A tryptophan sits on a loop of the target, a UspA domain-containing protein from Actinomycetes, and the starting nanobody gathers framework, CDR1 and CDR3 side chains around it. The site also takes in the rest of that loop, an adjoining helix and a second loop. All structures and binding effects described here come from computation, not from laboratory measurement.

Target sequence: MTHADHIVVGVDGSDSSEAALRWAIAQARLTSGTITALMTWELPALYDWPMPTAEEVSQTSQNQLAKVIANATGGDDSVPVAPRVAHGHPAKALLRLAADSDASLLVVGSRGLGTFRRVLLGSVAQYCVQHATCPVVVVRR

Starting nanobody: QLQLVESGGGLVQAGGSMRLSCAASRNIEFILVGWHRQAPGKQRELVAKILATKTKYADSVKGRFTISRDNTKNTVYLQMNSLKVEDTAVYYCAAIHFALTRLYWGQGTQVTVSS

Co-folded model of the target and the binder:
Amino acid sequence: MTHADHIVVGVDGSDSSEAALRWAIAQARLTSGTITALMTWELPALYDWPMPTAEEVSQTSQNQLAKVIANATGGDDSVPVAPRVAHGHPAKALLRLAADSDASLLVVGSRGLGTFRRVLLGSVAQYCVQHATCPVVVVRR
Amino acid sequence: QLQLVESGGGLVQAGGSMRLSCAASRNIEFILVGWHRQAPGKQRELVAKILATKTKYADSVKGRFTISRDNTKNTVYLQMNSLKVEDTAVYYCAAIHFALTRLYWGQGTQVTVSS
């Protein structure tokens, strides 16, 4: 039995992460692989207003991830893309998911939503490259 | 980095209407956005917030104020009707990005309601 190509992709809504997802879809199409797309969320420390519940933030993240996947696939379901939303730090969640799913690749964008333009490689990408036990693809945009 | 810029404030007579705008530098469809206000000598208070399609209002503005969002323009609005002198305050736009765990504030816009 050939080892199925299973790709874990980090998605945060940035252009770089959407490029990463599109890259992973193209790769999985070539190998008849599968994808898990992971989006994370955290509640910030209390500020001057009532926070939404964890369930509301999780549901909003699920809706966002579904939209990003739909845009990236264009309605083409030939490559299975499983959405996953998790509470926690994105790099640590990606590494855990990649290990737990025995991923053949971990794919991330070079920069995230919070990365300043002058930074060539964001902190999530750096952490994943340093700590992953599978190959890491950093997609530049 | 998310930047928020408020506009639309000014002087209005009691009973009048005014619309505030908060232009964001990035897509706001999936983040929590809201309006706060701070009247002279008072603590800042939430006026209205929106996350996805869910809105919430302070009791003091229910039925008079409406928060809305135009995702194509990355802009959140606060429509203020039936304005009262006690609505006089600096109005701040704020946003919380749950993927980044960050709070962003605009610089504020003054609303003055005269009797």

Residues are numbered sequentially along each chain, not by an antibody scheme, which makes the target's tryptophan W49. Every change is to the nanobody, and each variant is compared with the baseline, the best design up to that point.

## Variant 1: F98V

F98 in CDR3 lies among target residues L43, P44, M51, P52 and V57, and its backbone hydrogen bonds to that of E42. With valine there, predicted binding is weaker. The variant has no reliable modelled pose, but a short, branched side chain probably cannot fill the hydrophobic space that the ring occupies.

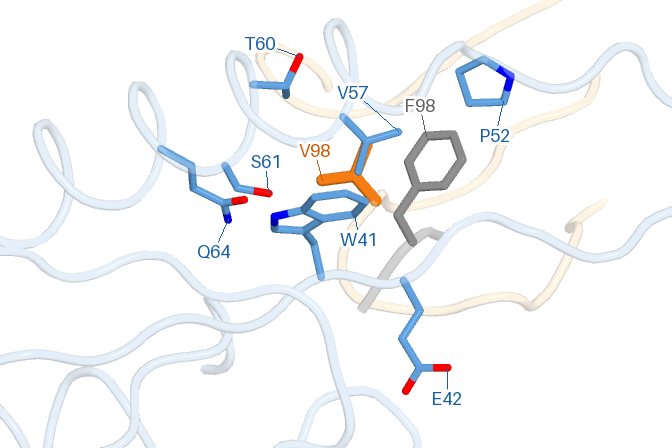
F98V near target W41, E42, P52 and V57, with the old side chain in gray, the new one in orange and target residues in blue. The close-ups each come from a single predicted structure, whose polar contacts are dashed; the text follows the consensus of the predictions, so the two can differ.

## Variant 2: F30L/T101R

F30 in CDR1 rests along the target helix at T60, N63, Q64 and K67, while T101 in CDR3 meets target E42 and P44. Changing them to leucine and arginine makes predicted binding much weaker. The complex is too uncertain to interpret, so the lost ring, the bulky new charge or both could be responsible.

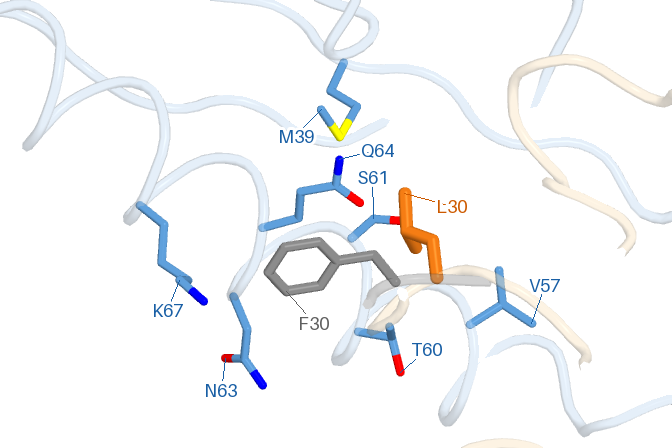
F30L beside target T60, N63, Q64 and K67.

## Variant 3: L51F/T101G

L51 in CDR2, which touches target P52, E56 and T60, becomes phenylalanine, and T101 gives up its side chain beside target E42 and P44. The pair outperforms the starting design in silico and becomes the baseline.

F51 keeps the leucine's contacts and adds target V57, while G101 only grazes the loop. Elsewhere, binder L46, A94 and I96 lose contact with target P50, W49 and M51, respectively. The larger ring may fit better against the helix, though neither change is tested alone.

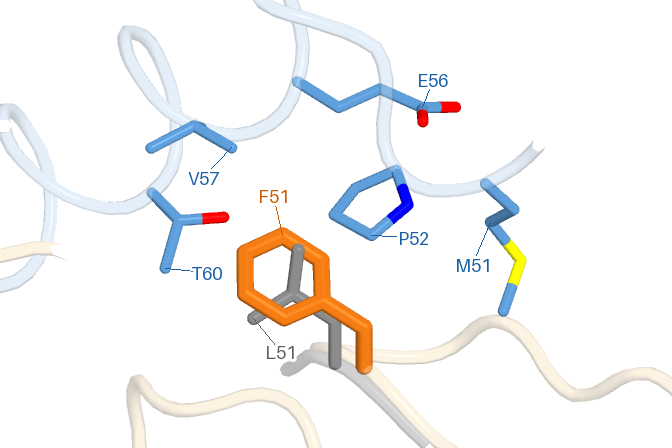
L51F among target P52, E56, V57 and T60.

## Variant 4: F30L/L32G

Two CDR1 side chains shrink: F30 on the target helix, and L32, which contacts target W49 and P52. Predicted binding is far weaker. L30 reaches only target T60 and S61, G32 makes no lasting contact, and binder H97 comes away from target L113. Both changes remove hydrophobic surface, which likely loosens the fit.

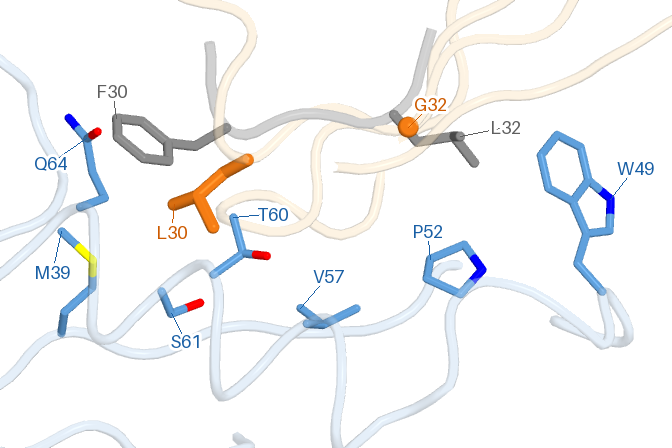
F30L/L32G with target W49, P52, T60 and S61.

## Variant 5: F51Y/K56D

F51 gains a hydroxyl where it meets target P52, E56, V57 and T60. K56, a CDR2 residue that skims target P50 and M51, reverses its charge. Predicted binding is much stronger, and both changes are carried forward.

Y51 sits against target P52, V57 and T60, and D56 has no stable partner. Binder A94 regains target W49, while I96 and F98 pick up target M51. CDR3 may therefore be seated better on the loop, but the contacts do not reveal which change is responsible.

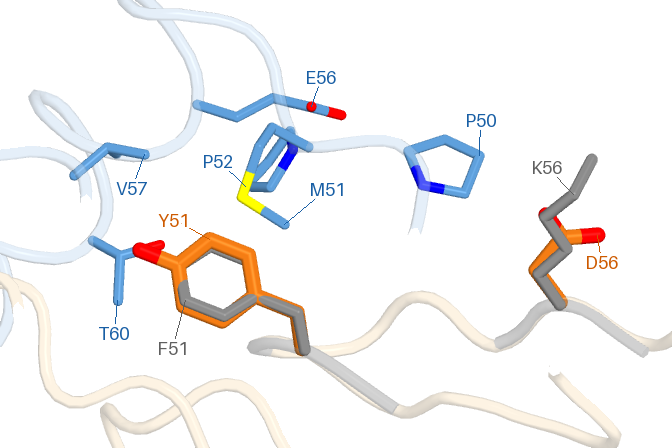
F51Y/K56D near target P50, M51, P52, V57 and T60.

## Variant 6: F30L/I96L

Leucine replaces both F30, on the target helix, and I96, a CDR3 residue nestled against target P44, W49 and M51. This variant underperforms the baseline by a wide margin in silico.

L30 retains target T60 and Q64. L96 keeps target P44 but trades W49 and M51 for Y47, and binder H97 loses target L113. Moving the side chain's branch point may spoil the fit at 96, although F30L could account for the drop by itself.

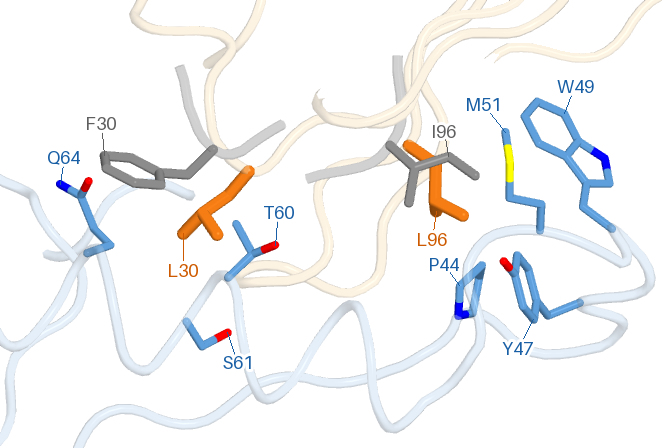
F30L/I96L with target P44, Y47, W49, T60 and Q64.

## Variant 7: F98R/L100M

Arginine takes the place of F98, which pairs with the backbone of target E42 and contacts L43, M51, P52 and V57. Methionine replaces L100, which lies on target L113 and G114. Predicted binding is far weaker, and no dependable pose emerges. Putting a charge into the ring's hydrophobic surroundings is a plausible cause, though the methionine may contribute.

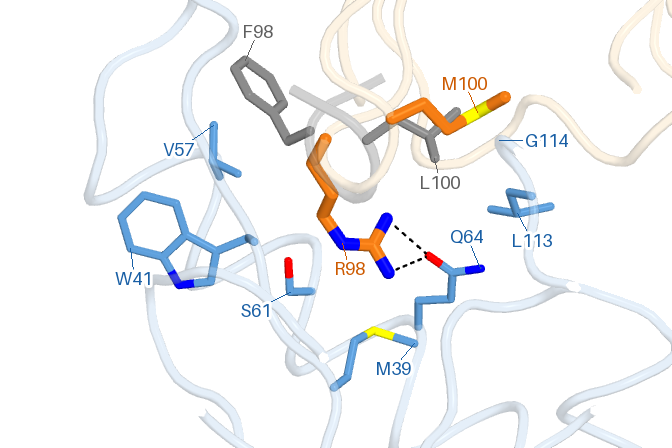
F98R/L100M near target W41, V57, L113 and G114.

## Variant 8: I96Y

I96 alone changes, bringing a tyrosine to its spot between target P44, W49 and M51. In silico, the variant underperforms heavily.

Y96 keeps target P44 and hydrogen bonds to the backbone of E42, but leaves W49 and M51. Binder L32 and K54 gain contacts with target M51 and E56, respectively. These additions apparently cannot replace the snug fit of isoleucine beside the tryptophan, which leucine also gives up.

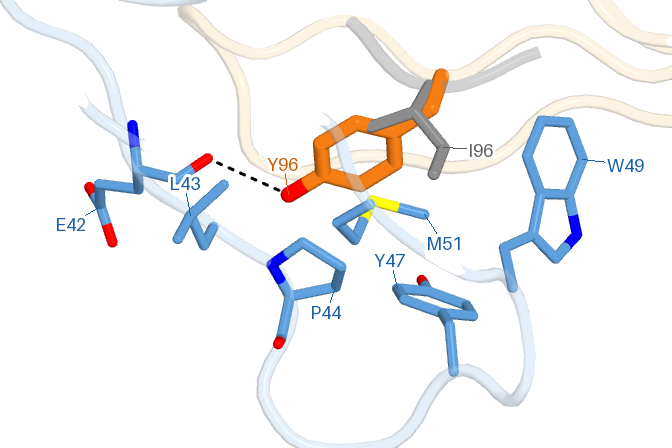
I96Y among target E42, P44, W49 and M51.

## Variant 9: F30L

Here the only change is leucine for F30, whose ring spans target T60, N63, Q64 and K67. Predicted binding is much weaker. L30 holds on to target T60 and Q64 but exchanges N63 and K67 for M39 and S61. This change is thus costly by itself, probably because a broad, flat ring covers the helix surface better than a branched side chain.

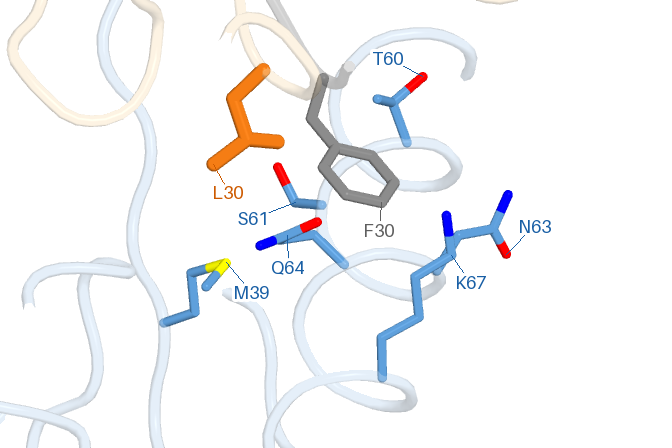
F30L with target M39, T60, S61, N63, Q64 and K67.

## Variant 10: F30Y/A99N

F30 becomes tyrosine on the same helix, and A99 in CDR3, which lightly brushes target D12, T40, W41 and L113, becomes asparagine. Predicted binding is essentially unchanged, so the baseline stays.

N99 hydrogen bonds to the backbone of target T40 and leans on L113. Y30 contacts only target T60 and Q64, just as L30 does in variant 6. That suggests the ring matters more than its exact neighbors, although N99 could be offsetting a loss.

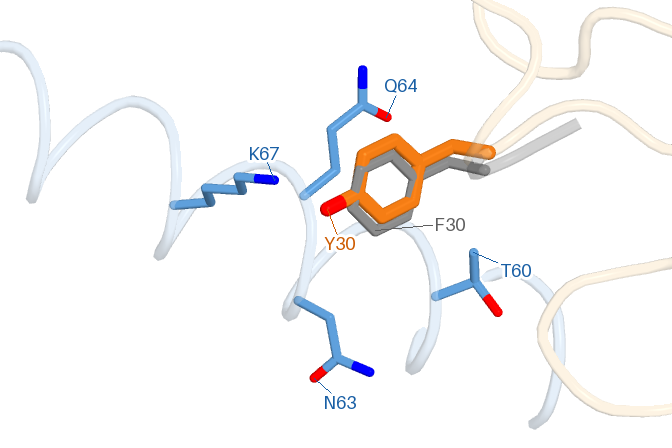
F30Y beside target T60, N63, Q64 and K67.

## Variant 11: H97D

H97 in CDR3, which rests against target L113, changes to aspartate. The variant outperforms the baseline in silico and replaces it. D97 hardly reaches L113, so the contacts do not explain the gain. An effect on charge balance or on the shape of CDR3 is possible.

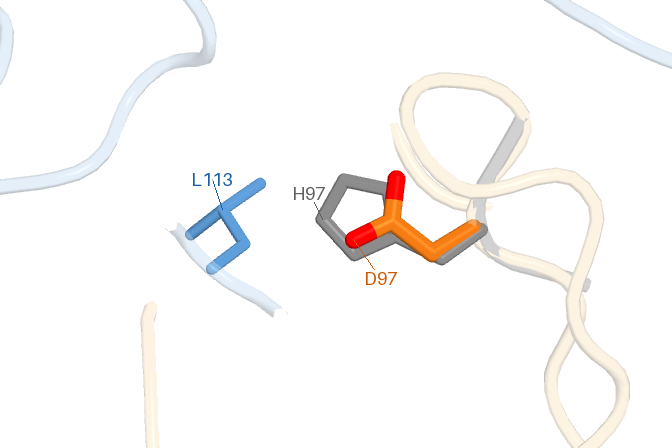
H97D next to target L113.

## Variant 12: L32I/R102T

L32, in contact with target W49, becomes isoleucine, and R102, a CDR3 residue just brushing target G114, becomes threonine. Predicted binding is far weaker. I32 still meets W49, and T102 has no persistent contact. These small differences leave the size of the loss unexplained, and either change could be behind it.

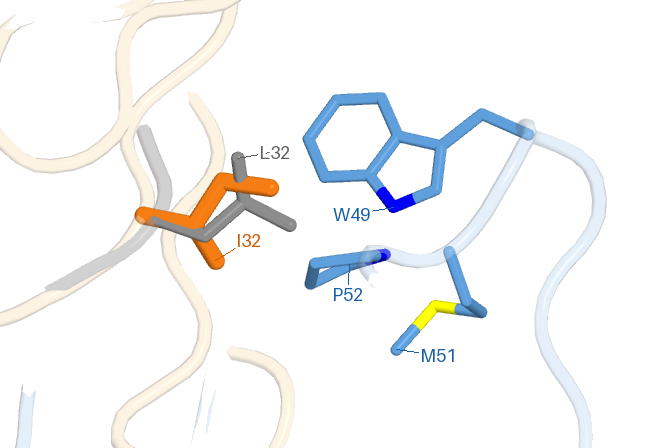
L32I near target W49, M51 and P52.

## Variant 13: V33Y/A52S

Both changes fall at the fringe of the interface, where V33 in CDR1 grazes target W49 and A52 in CDR2 grazes target T60. The pair underperforms in silico. Y33 and S52 make the same faint contacts, so the cause may lie within the nanobody, perhaps in accommodating the bulky tyrosine.

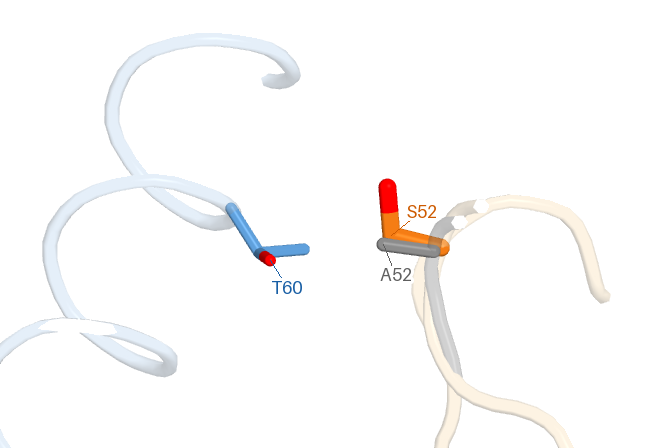
A52S beside target T60.

## Variant 14: G34I/Y51Q

G34 in CDR1, at the edge of target W49, gains an isoleucine side chain, while glutamine replaces Y51 on target P52, V57 and T60. Predicted binding is weaker.

Q51 keeps only T60. Binder I34 and H36 engage target Y47, and L32 gains target P52. However, L32 and I96 lose target W49, and binder K49 loses its hydrogen bond to the backbone of target P50. Both the rearranged loop contacts and the missing ring may carry a cost.

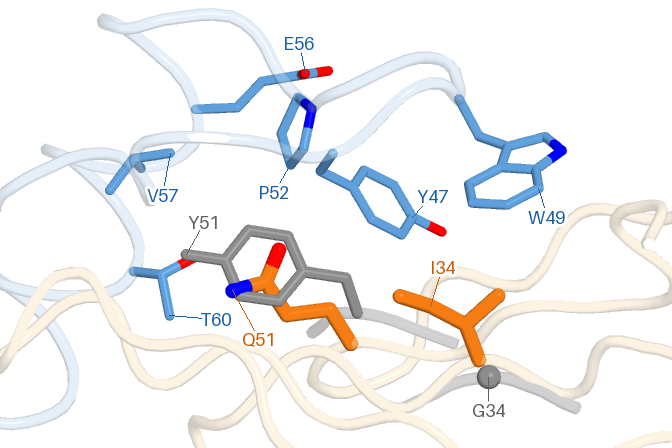
G34I/Y51Q with target Y47, W49, P52, V57 and T60.

## Variant 15: F30L/Y51Q

Leucine replaces F30 on target T60, N63, Q64 and K67, and glutamine replaces Y51 on target P52, V57 and T60. The combination underperforms sharply in silico. L30 retains only target Q64 and Q51 scarcely meets the target, though binder L32 adds target P52. The result fits the idea that this helix is best covered by aromatic rings.

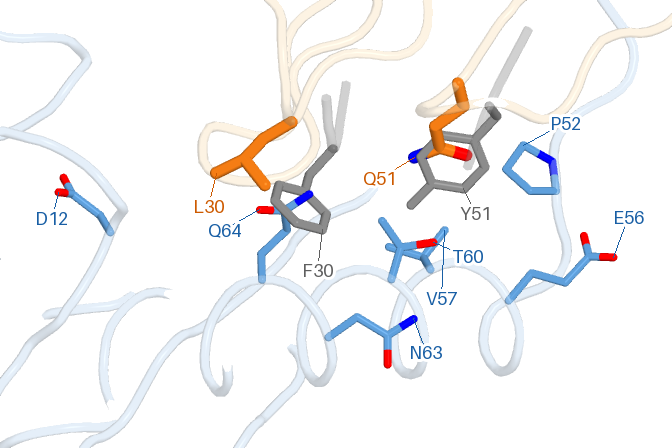
F30L/Y51Q near target P52, V57, T60, N63 and Q64.

## What this target wants

The best design overall is variant 11, which carries L51Y/K56D/H97D/T101G relative to the start. Its predicted binding is much stronger than the starting nanobody's, and its interface is modelled with confidence.

Final nanobody: QLQLVESGGGLVQAGGSMRLSCAASRNIEFILVGWHRQAPGKQRELVAKIYATKTDYADSVKGRFTISRDNTKNTVYLQMNSLKVEDTAVYYCAAIDFALGRLYWGQGTQVTVSS

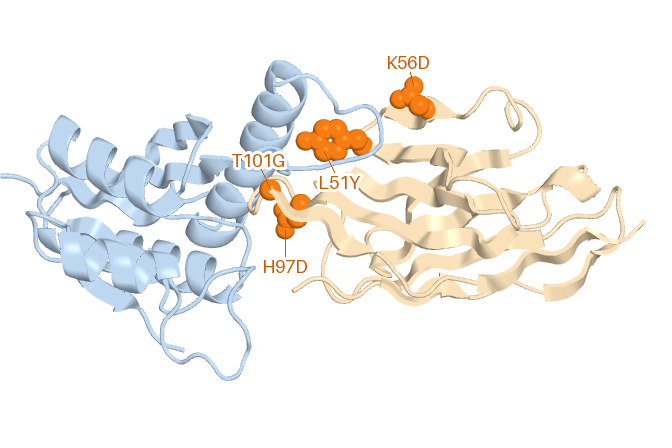
The whole final complex, with the target in pale blue, the binder in pale orange and side chains that differ from the start as orange spheres.

The predictions favor aromatic rings at binder positions 30, 51 and 98. F30 covers the target helix, and tyrosine appears tolerable there, at least alongside A99N. Y51 bridges target P52 and the helix. F98 fills the hydrophobic space between loop and helix while pairing with the backbone of target E42.

Around target W49, the predictions favor keeping the binder's aliphatic L32 and I96, joined in the final model by H36, L46 and A94. Binder Q1, R26 and L100 meet the second loop. Salt bridges link binder E29, R44 and K54 to target K67, D48 and E56, respectively, though no variant tests them. The favored D56, D97 and G101 make little contact, and only D97 is tested alone.

The clearest changes to avoid are leucine at 30, tyrosine at 96 and valine at 98. Paired changes also argue, less directly, against arginine at 98, glutamine at 51, leucine at 96, and glycine or isoleucine at 32. In these models, a new hydrogen bond does not make up for losing the close hydrophobic fit around the target's tryptophan.